Biochemist: The target is alanine-phosphoribitol ligase from Bacillaceae: MNKEEFIEVAKEIVESDKLELESSFKELGMDSTHVIELLIEYEVEYNIDILDDNLNLDDIKTLGDAYDYISKLVSTK

The starting nanobody, numbered sequentially, is: QVQLQESGGGLVQAGGSLRLSCAVSGITFPIDRFYWYRQAPGKQRELVAIINRGGQTLYADSAKGRFTISRDNTKNTVYLQMDNLKPEDTAVYYCNARLDTTMYWGQGTQVTVSS

A model of the two together, with the target as the first chain:
């Protein structure tokens, strides 16, 4: 999965021009519900189910964590 | 034409319960995923709960322990059981259904919780 395309989708949702994979959701002011809503956008984009791999939100603290999780779902589809 | 119709909203006292329903018409096969969202006056719409075709669920922090999402695939219907309701739960509740890459929205049902 292309990292640049992943980040561009996230920028539209997070409303930030300066997102990187190292960006922390907590520092962006995002709670767990905001993180879930971000992940849902990739469900539609890539036709995946974010619940397929036993999602644990405690493991998803940065945009890079979200990228790794979504990439795993896309690759195993 | 795919249509979603919410029902079960109303006025309830704090500590009470409501069960919302959302029936899907216009298709004969199960919806991939159902979502419940809500929107309080002057606030952005927010996620409440998700259920997929296999029955796996995910809840927003505000809903955990009080709300239960469920589905009946034979009726293509999703439910939201809301217990121990609080005034801050007052909102229009929307069901949202995903079929492949298409999302469908209901018109919403009002839930009002008086103190």
């Amino acid at each position: 999965m292309n990292k640049e395309e992943f980040i561009e989708v996230a920028k539209e949702i997070v409303e930030s021009d300066k997102l990187e994979l190292e960006s922390s959701f907590k520092e962006l002011g995002m709670d767990s519900t905001h993180v879930i809503e971000l992940l849902i956008e990739y469900e539609v984009e890539y036709n995946i189910d974010i619940l397929d791999d036993n999602l644990n939100l405690d493991d998803i603290k940065t945009l890079g964590d979200a990228y790794d999780y979504i990439s795993k779902l896309v690759s195993t589809k | 034409q795919v249509q979603l119709q919410e029902s079960g909203g109303g006025l309830v006292q704090a500590g009470g319960s409501l069960r919302l329903s959302c029936a899907v018409s216009g298709i004969t096969f199960p919806i991939d995923r159902f979502y419940w969202y809500r929107q309080a006056p002057g606030k952005q719409r927010e996620l409440v709960a998700i259920i997929n075709r296999g029955g796996q669920t995910l809840y927003a922090d505000s809903a955990k322990g009080r709300f239960t999402i469920s589905r009946d695939n034979t009726k293509n219907t999703v439910y939201l059981q809301m217990d121990n309701l609080k005034p801050e739960d007052t909102a229009v509740y929307y069901c949202n259904a995903r079929l492949d890459t298409t999302m469908y929205w209901g018109q919403g049902t009002q839930v009002t919780v008086s103190s």

Structural biologist: Every structure and binding effect we discuss is inferred by computation, not measured.

Biochemist: The first round changes N to H at position 52, in the binder's CDR2. What happens?

Structural biologist: N52 hydrogen-bonds to target D49 and rests against D49 and L51. The mutant is predicted to bind far more weakly and cannot be placed reliably. The ring may be too bulky here.

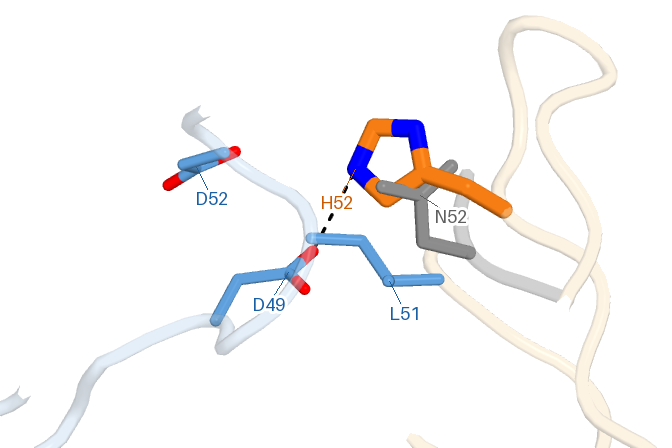
N to H at position 52 beside target D49, L51 and D52, with the old side chain gray, the new one orange and target residues blue. Only one of the repeated predictions is pictured each time, with dashes for its possible hydrogen bonds; a bond that most other predictions lack is treated as absent in the text.

Biochemist: What about R to M at position 33, in CDR1, with N to T at position 52?

Structural biologist: R33 forms salt bridges with target E43 and D49 and hydrogen-bonds to the I48 backbone, while N52 also holds D49. The modelled interface deteriorates. Those polar links vanish, leaving methionine against D49 and threonine against target L51. Binder R98 gains a salt bridge to D49 but loses hydrogen bonds. Either mutation could be responsible.

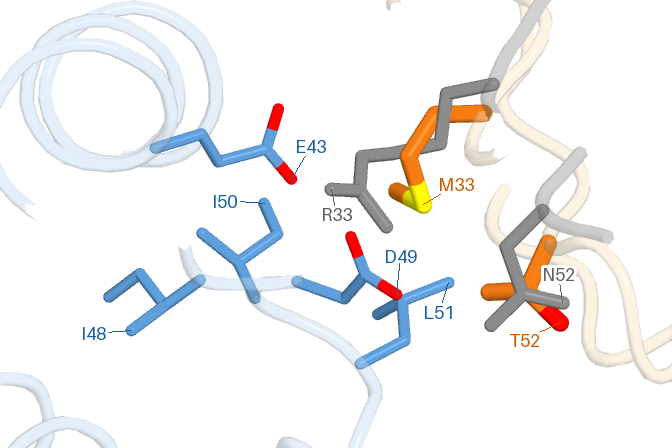
R to M at position 33 and N to T at position 52, with target E43, I48, D49 and L51.

Biochemist: And Q to T at position 56, in CDR2?

Structural biologist: Q56 touches target L51 and hydrogen-bonds to its backbone. This variant is predicted to bind more tightly and becomes the current lead. Threonine gives up the bond but keeps the contact, and binder I50 now reaches L51 too. Closer nonpolar packing may outweigh the loss.

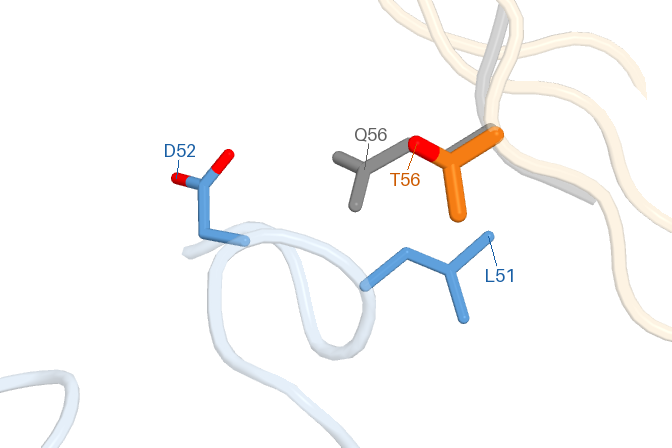
Q to T at position 56, with target L51 and D52.

Biochemist: How about Y to T at position 35, in CDR1, plus D to N at position 100, in CDR3?

Structural biologist: Y35 lies against target I40 and hydrogen-bonds to E43, both in a helix, while D100 only grazes target N47. The pair is predicted to diminish binding. T35 has no stable contact, N100 stays peripheral, and binder R33 loses contacts. Threonine is probably too short, though its effect isn't isolated.

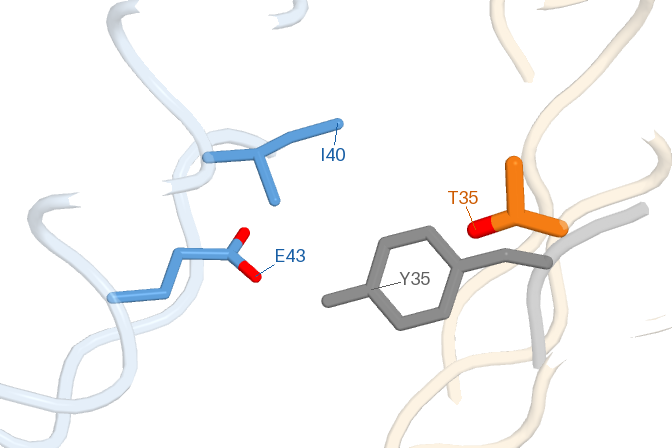
Y to T at position 35, with target I40 and E43.

Biochemist: Next comes N to L at position 52 with L to F at position 58, both in CDR2.

Structural biologist: N52 bonds to target D49, and L58 sits against target I36 and L51. The modelled interface deteriorates sharply, and the binder shifts. L52 touches L51 without that bond, F58 meets target I36 and L57, and binder R33 loses its packing against target E43 and D49. I suspect the missing asparagine amide.

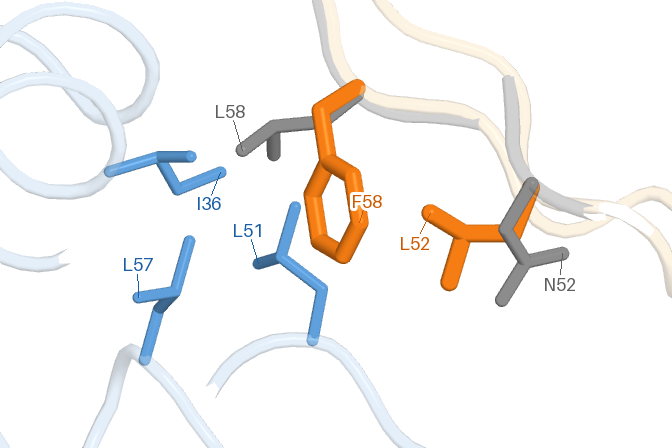
N to L at position 52 and L to F at position 58, with target I36, L51 and L57 and the old binder overlaid on the new pose.

Biochemist: What of L to D at position 58 with D to Y at position 100?

Structural biologist: L58 covers target I36 and L51, whereas D100 hardly reaches target N47. This design is predicted to bind much worse, with no dependable pose. Putting a carboxylate on a hydrophobic patch is plausibly costly, but the tyrosine may contribute.

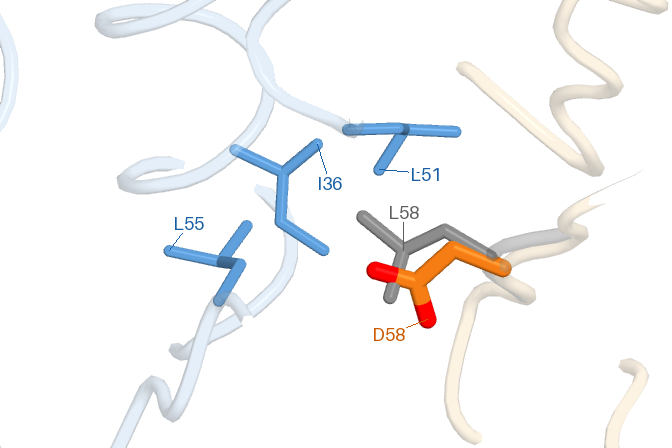
L to D at position 58, overlaid on the earlier design's pose, with target I36, L51 and L55.

Biochemist: And D to R at position 100 alone?

Structural biologist: The aspartate just brushes target N47. Arginine is predicted to diminish binding. It too only brushes N47, and binder A60 gains contact with target T33, so the contacts don't explain the result.

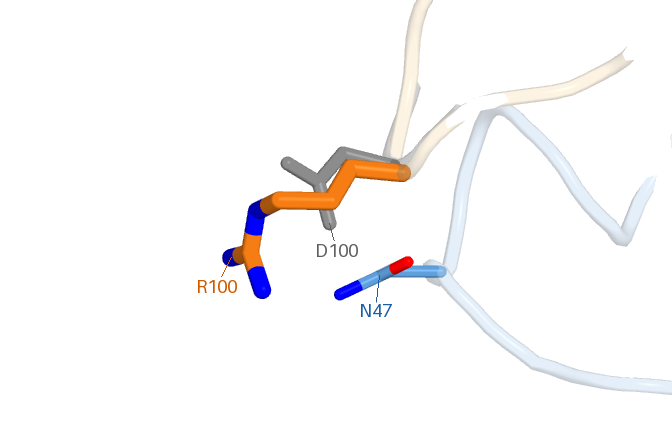
D to R at position 100, with target N47.

Biochemist: What does L to F at position 58 do by itself?

Structural biologist: Leucine contacts target I36 and L51. Predicted binding is about unchanged, so the current lead stays. The ring keeps I36 and trades L51 for target L57, apparently an even exchange. That points to the leucine at position 52 as the problem in the earlier pairing.

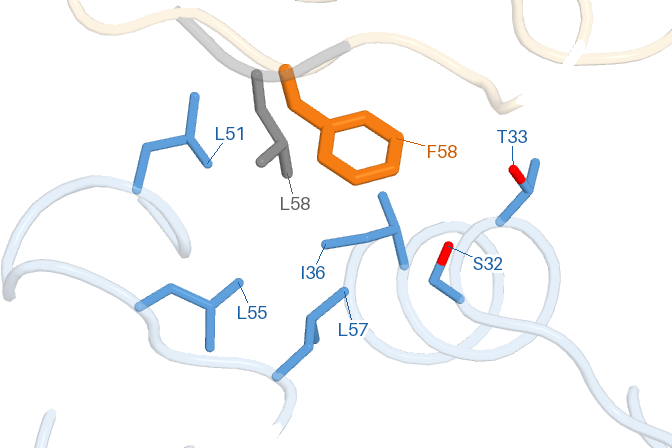
L to F at position 58, with target I36, L51, L55 and L57.

Biochemist: How does I to F at position 50 of the binder fare?

Structural biologist: That CDR2 isoleucine nestles against target I40 and L51. The mutant is predicted to bind more weakly, although phenylalanine keeps both and adds the target's I36 and I50. The ring may crowd a space that is already well filled.

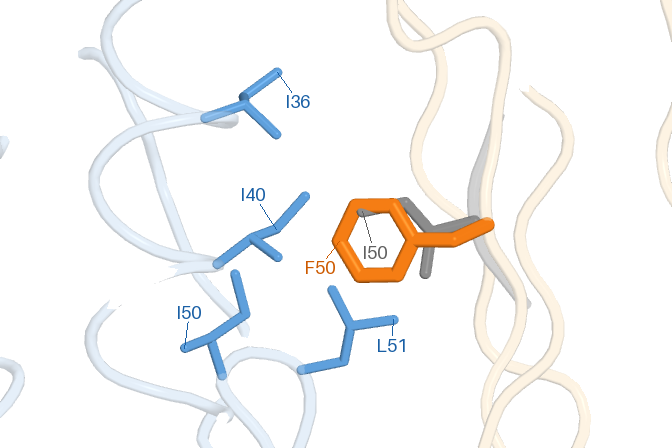
I to F at binder position 50, with target I36, I40, I50 and L51.

Biochemist: And N to Q at position 52?

Structural biologist: Asparagine's amide bonds to target D49, next to L51. Glutamine is predicted to bind far worse, and no convincing pose emerges. It offers the same amide one carbon farther out, which suggests that reach matters as well as chemistry.

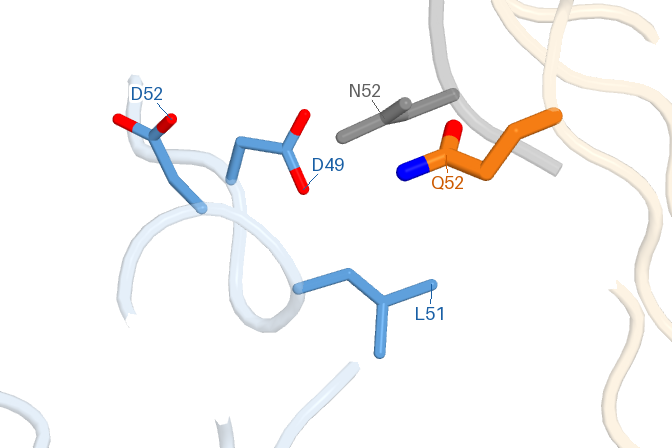
N to Q at position 52, with target D49, L51 and D52.

Biochemist: This round combines T to Q at position 56 with L to I at position 58.

Structural biologist: Both old residues touch target L51, and L58 also meets I36. The modelled interface deteriorates. Q56 hydrogen-bonds to target N54 and the L51 backbone, and I58 adds target L55 and L57, but binder I50 loses L51. Undoing the earlier threonine gain could explain it, though isoleucine's share is unknown.

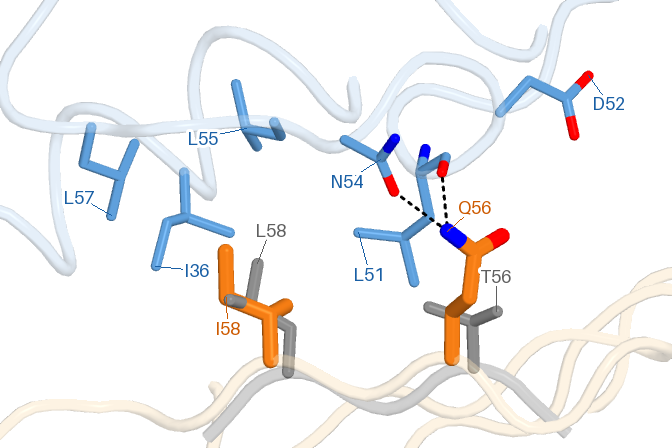
T to Q at position 56 and L to I at position 58, with target I36, L51, N54, L55 and L57.

Biochemist: In CDR3, what about T to D at position 102 with M to I at position 103?

Structural biologist: T102 has no lasting target contact, and M103 leans on target V44. Together the mutations are predicted to boost binding, and both enter the current lead. D102 makes no stable contact either, and I103 still meets V44, so the contacts offer no explanation, and neither mutation can take sole credit.

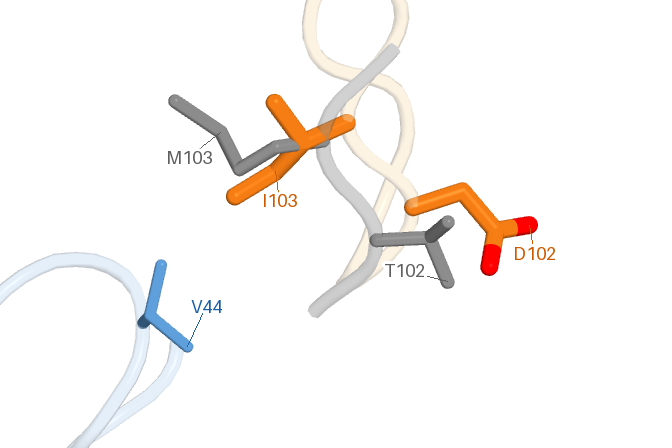
T to D at position 102 and M to I at position 103, with target V44.

Biochemist: Then N to S at position 52 with Y to R at position 59, in CDR2?

Structural biologist: N52 bonds to target D49 and touches L51, while Y59 only skims target I36. The variant is predicted to bind much more weakly. Serine scarcely reaches either partner, and R59 remains marginal. Losing the D49 bond seems the likelier cause, despite new hydrogen bonds from binder R98.

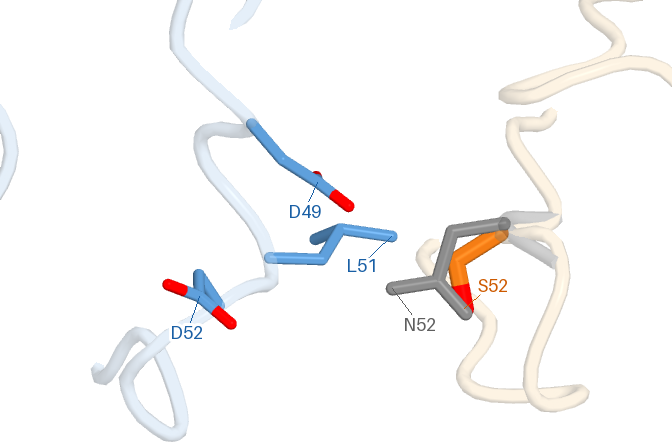
N to S at position 52, with target D49, L51 and D52.

Biochemist: And N to R at position 52 with Y to V at position 59?

Structural biologist: Again, the asparagine holds target D49 and the tyrosine grazes target I36. The pair is predicted to diminish binding greatly, leaving no trustworthy pose. Arginine complements D49 in charge but may be too long, and I can't exclude an effect of the valine.

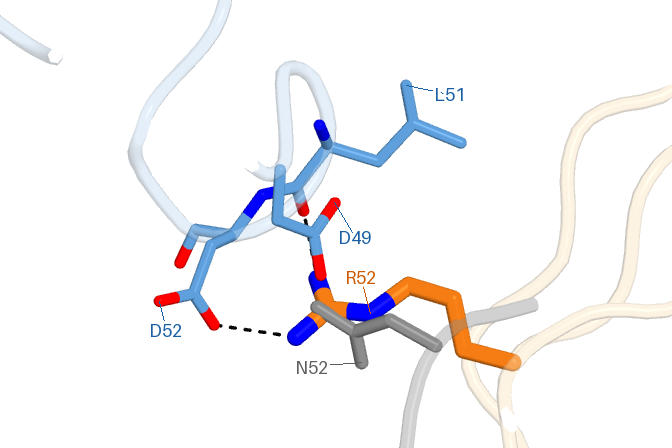
N to R at position 52, with target D49, L51 and D52.

Biochemist: What happens with R to K at position 33?

Structural biologist: In the current lead, R33 touches target E43 and D49 but forms a salt bridge only with E43. The modelled interface improves, and lysine is carried forward. K33 bridges both acids, binder R98 gains hydrogen bonds to target N47 and the I48 backbone, and binder T101 reaches target V44. The smaller charged group may fit between the acids more easily.

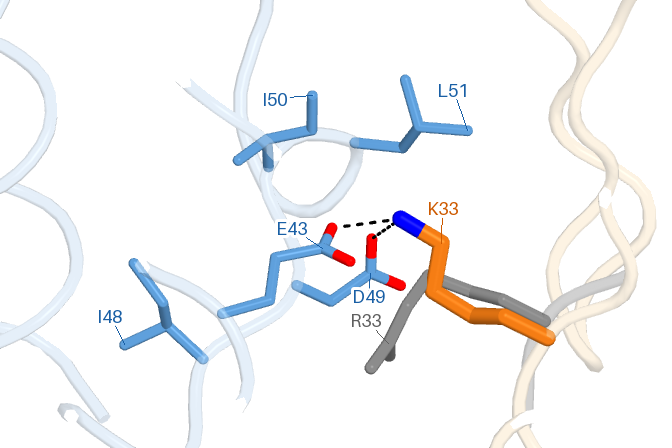
R to K at position 33, with target E43, I48 and D49.

Biochemist: How about L to R at position 58?

Structural biologist: Leucine rests on target I36 and L51. The mutant is predicted to bind worse. Arginine keeps both contacts, adds target L57 and hydrogen-bonds to the L55 backbone, but partly burying its charge probably costs more than that returns.

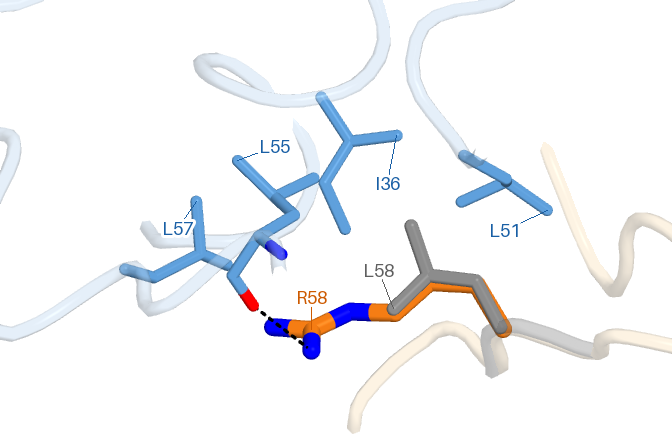
L to R at position 58, with target I36, L51, L55 and L57.

Biochemist: And Y to F at position 59?

Structural biologist: Tyrosine makes only glancing contact with target I36. The modelled interface is essentially unchanged, so the current lead keeps Y59. Phenylalanine is just as peripheral, suggesting that the hydroxyl contributes little.

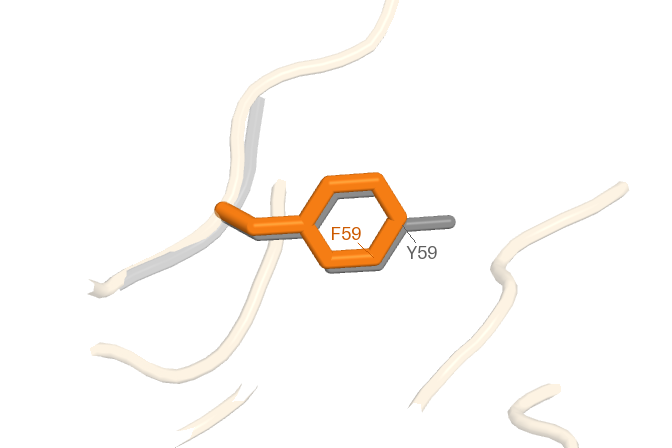
Y to F at position 59, with no target residue near enough to draw.

Biochemist: What about N to Y at position 52?

Structural biologist: N52 still hydrogen-bonds to target D49. With tyrosine, the design is predicted to bind far more weakly and finds no reliable placement. The large ring probably cannot reproduce that short polar link.

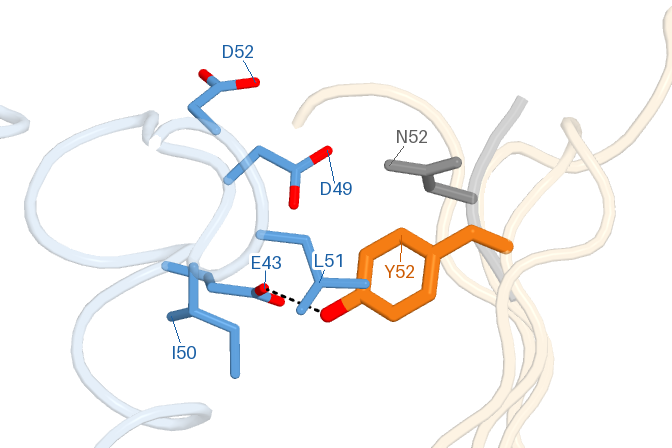
N to Y at position 52, with target E43, D49, L51 and D52.

Biochemist: Which design comes out best overall?

Structural biologist: The one carrying Q to T at position 56, T to D at position 102, M to I at position 103 and R to K at position 33. It is predicted to bind far better than the start, with a confidently modelled interface. Its sequence is: QVQLQESGGGLVQAGGSLRLSCAVSGITFPIDKFYWYRQAPGKQRELVAIINRGGTTLYADSAKGRFTISRDNTKNTVYLQMDNLKPEDTAVYYCNARLDTDIYWGQGTQVTVSS

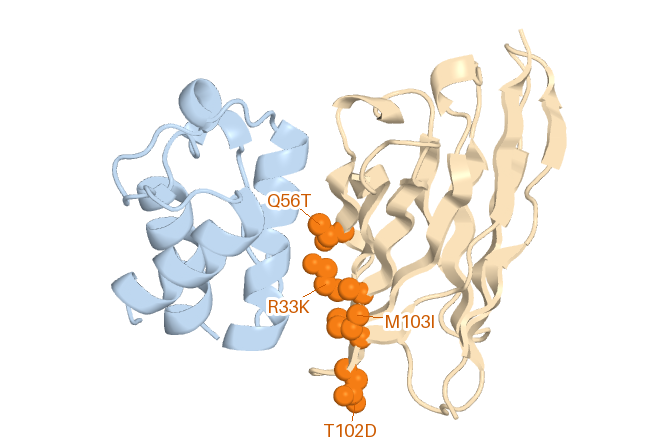
The final complex, with the target pale blue, the binder pale orange and side chains that differ from the start as orange spheres.

Biochemist: So what does this target want from a binder?

Structural biologist: The predictions favor closely fitted polar partners for its acids: lysine at binder position 33 bridging E43 and D49, tyrosine at 35 bonding to E43, and arginine at 98 engaging E43 and the adjoining loop. Above all, they favor asparagine at 52 for D49, since every design replacing it is predicted to bind worse.

For the target's hydrophobic I36, I40 and L51, they favor moderately sized side chains: binder L47, I50, T56 and L58, with phenylalanine tolerated at 58. Binder T101 and I103 cover target V44, the isoleucine being favored together with D102, while framework A60 and D61 meet target T33 and S32.

They argue against charge at binder position 58, phenylalanine at 50, arginine at 100 and probably a short side chain at 35. In these models, a bigger side chain that touches more of the target is no guarantee of tighter predicted binding.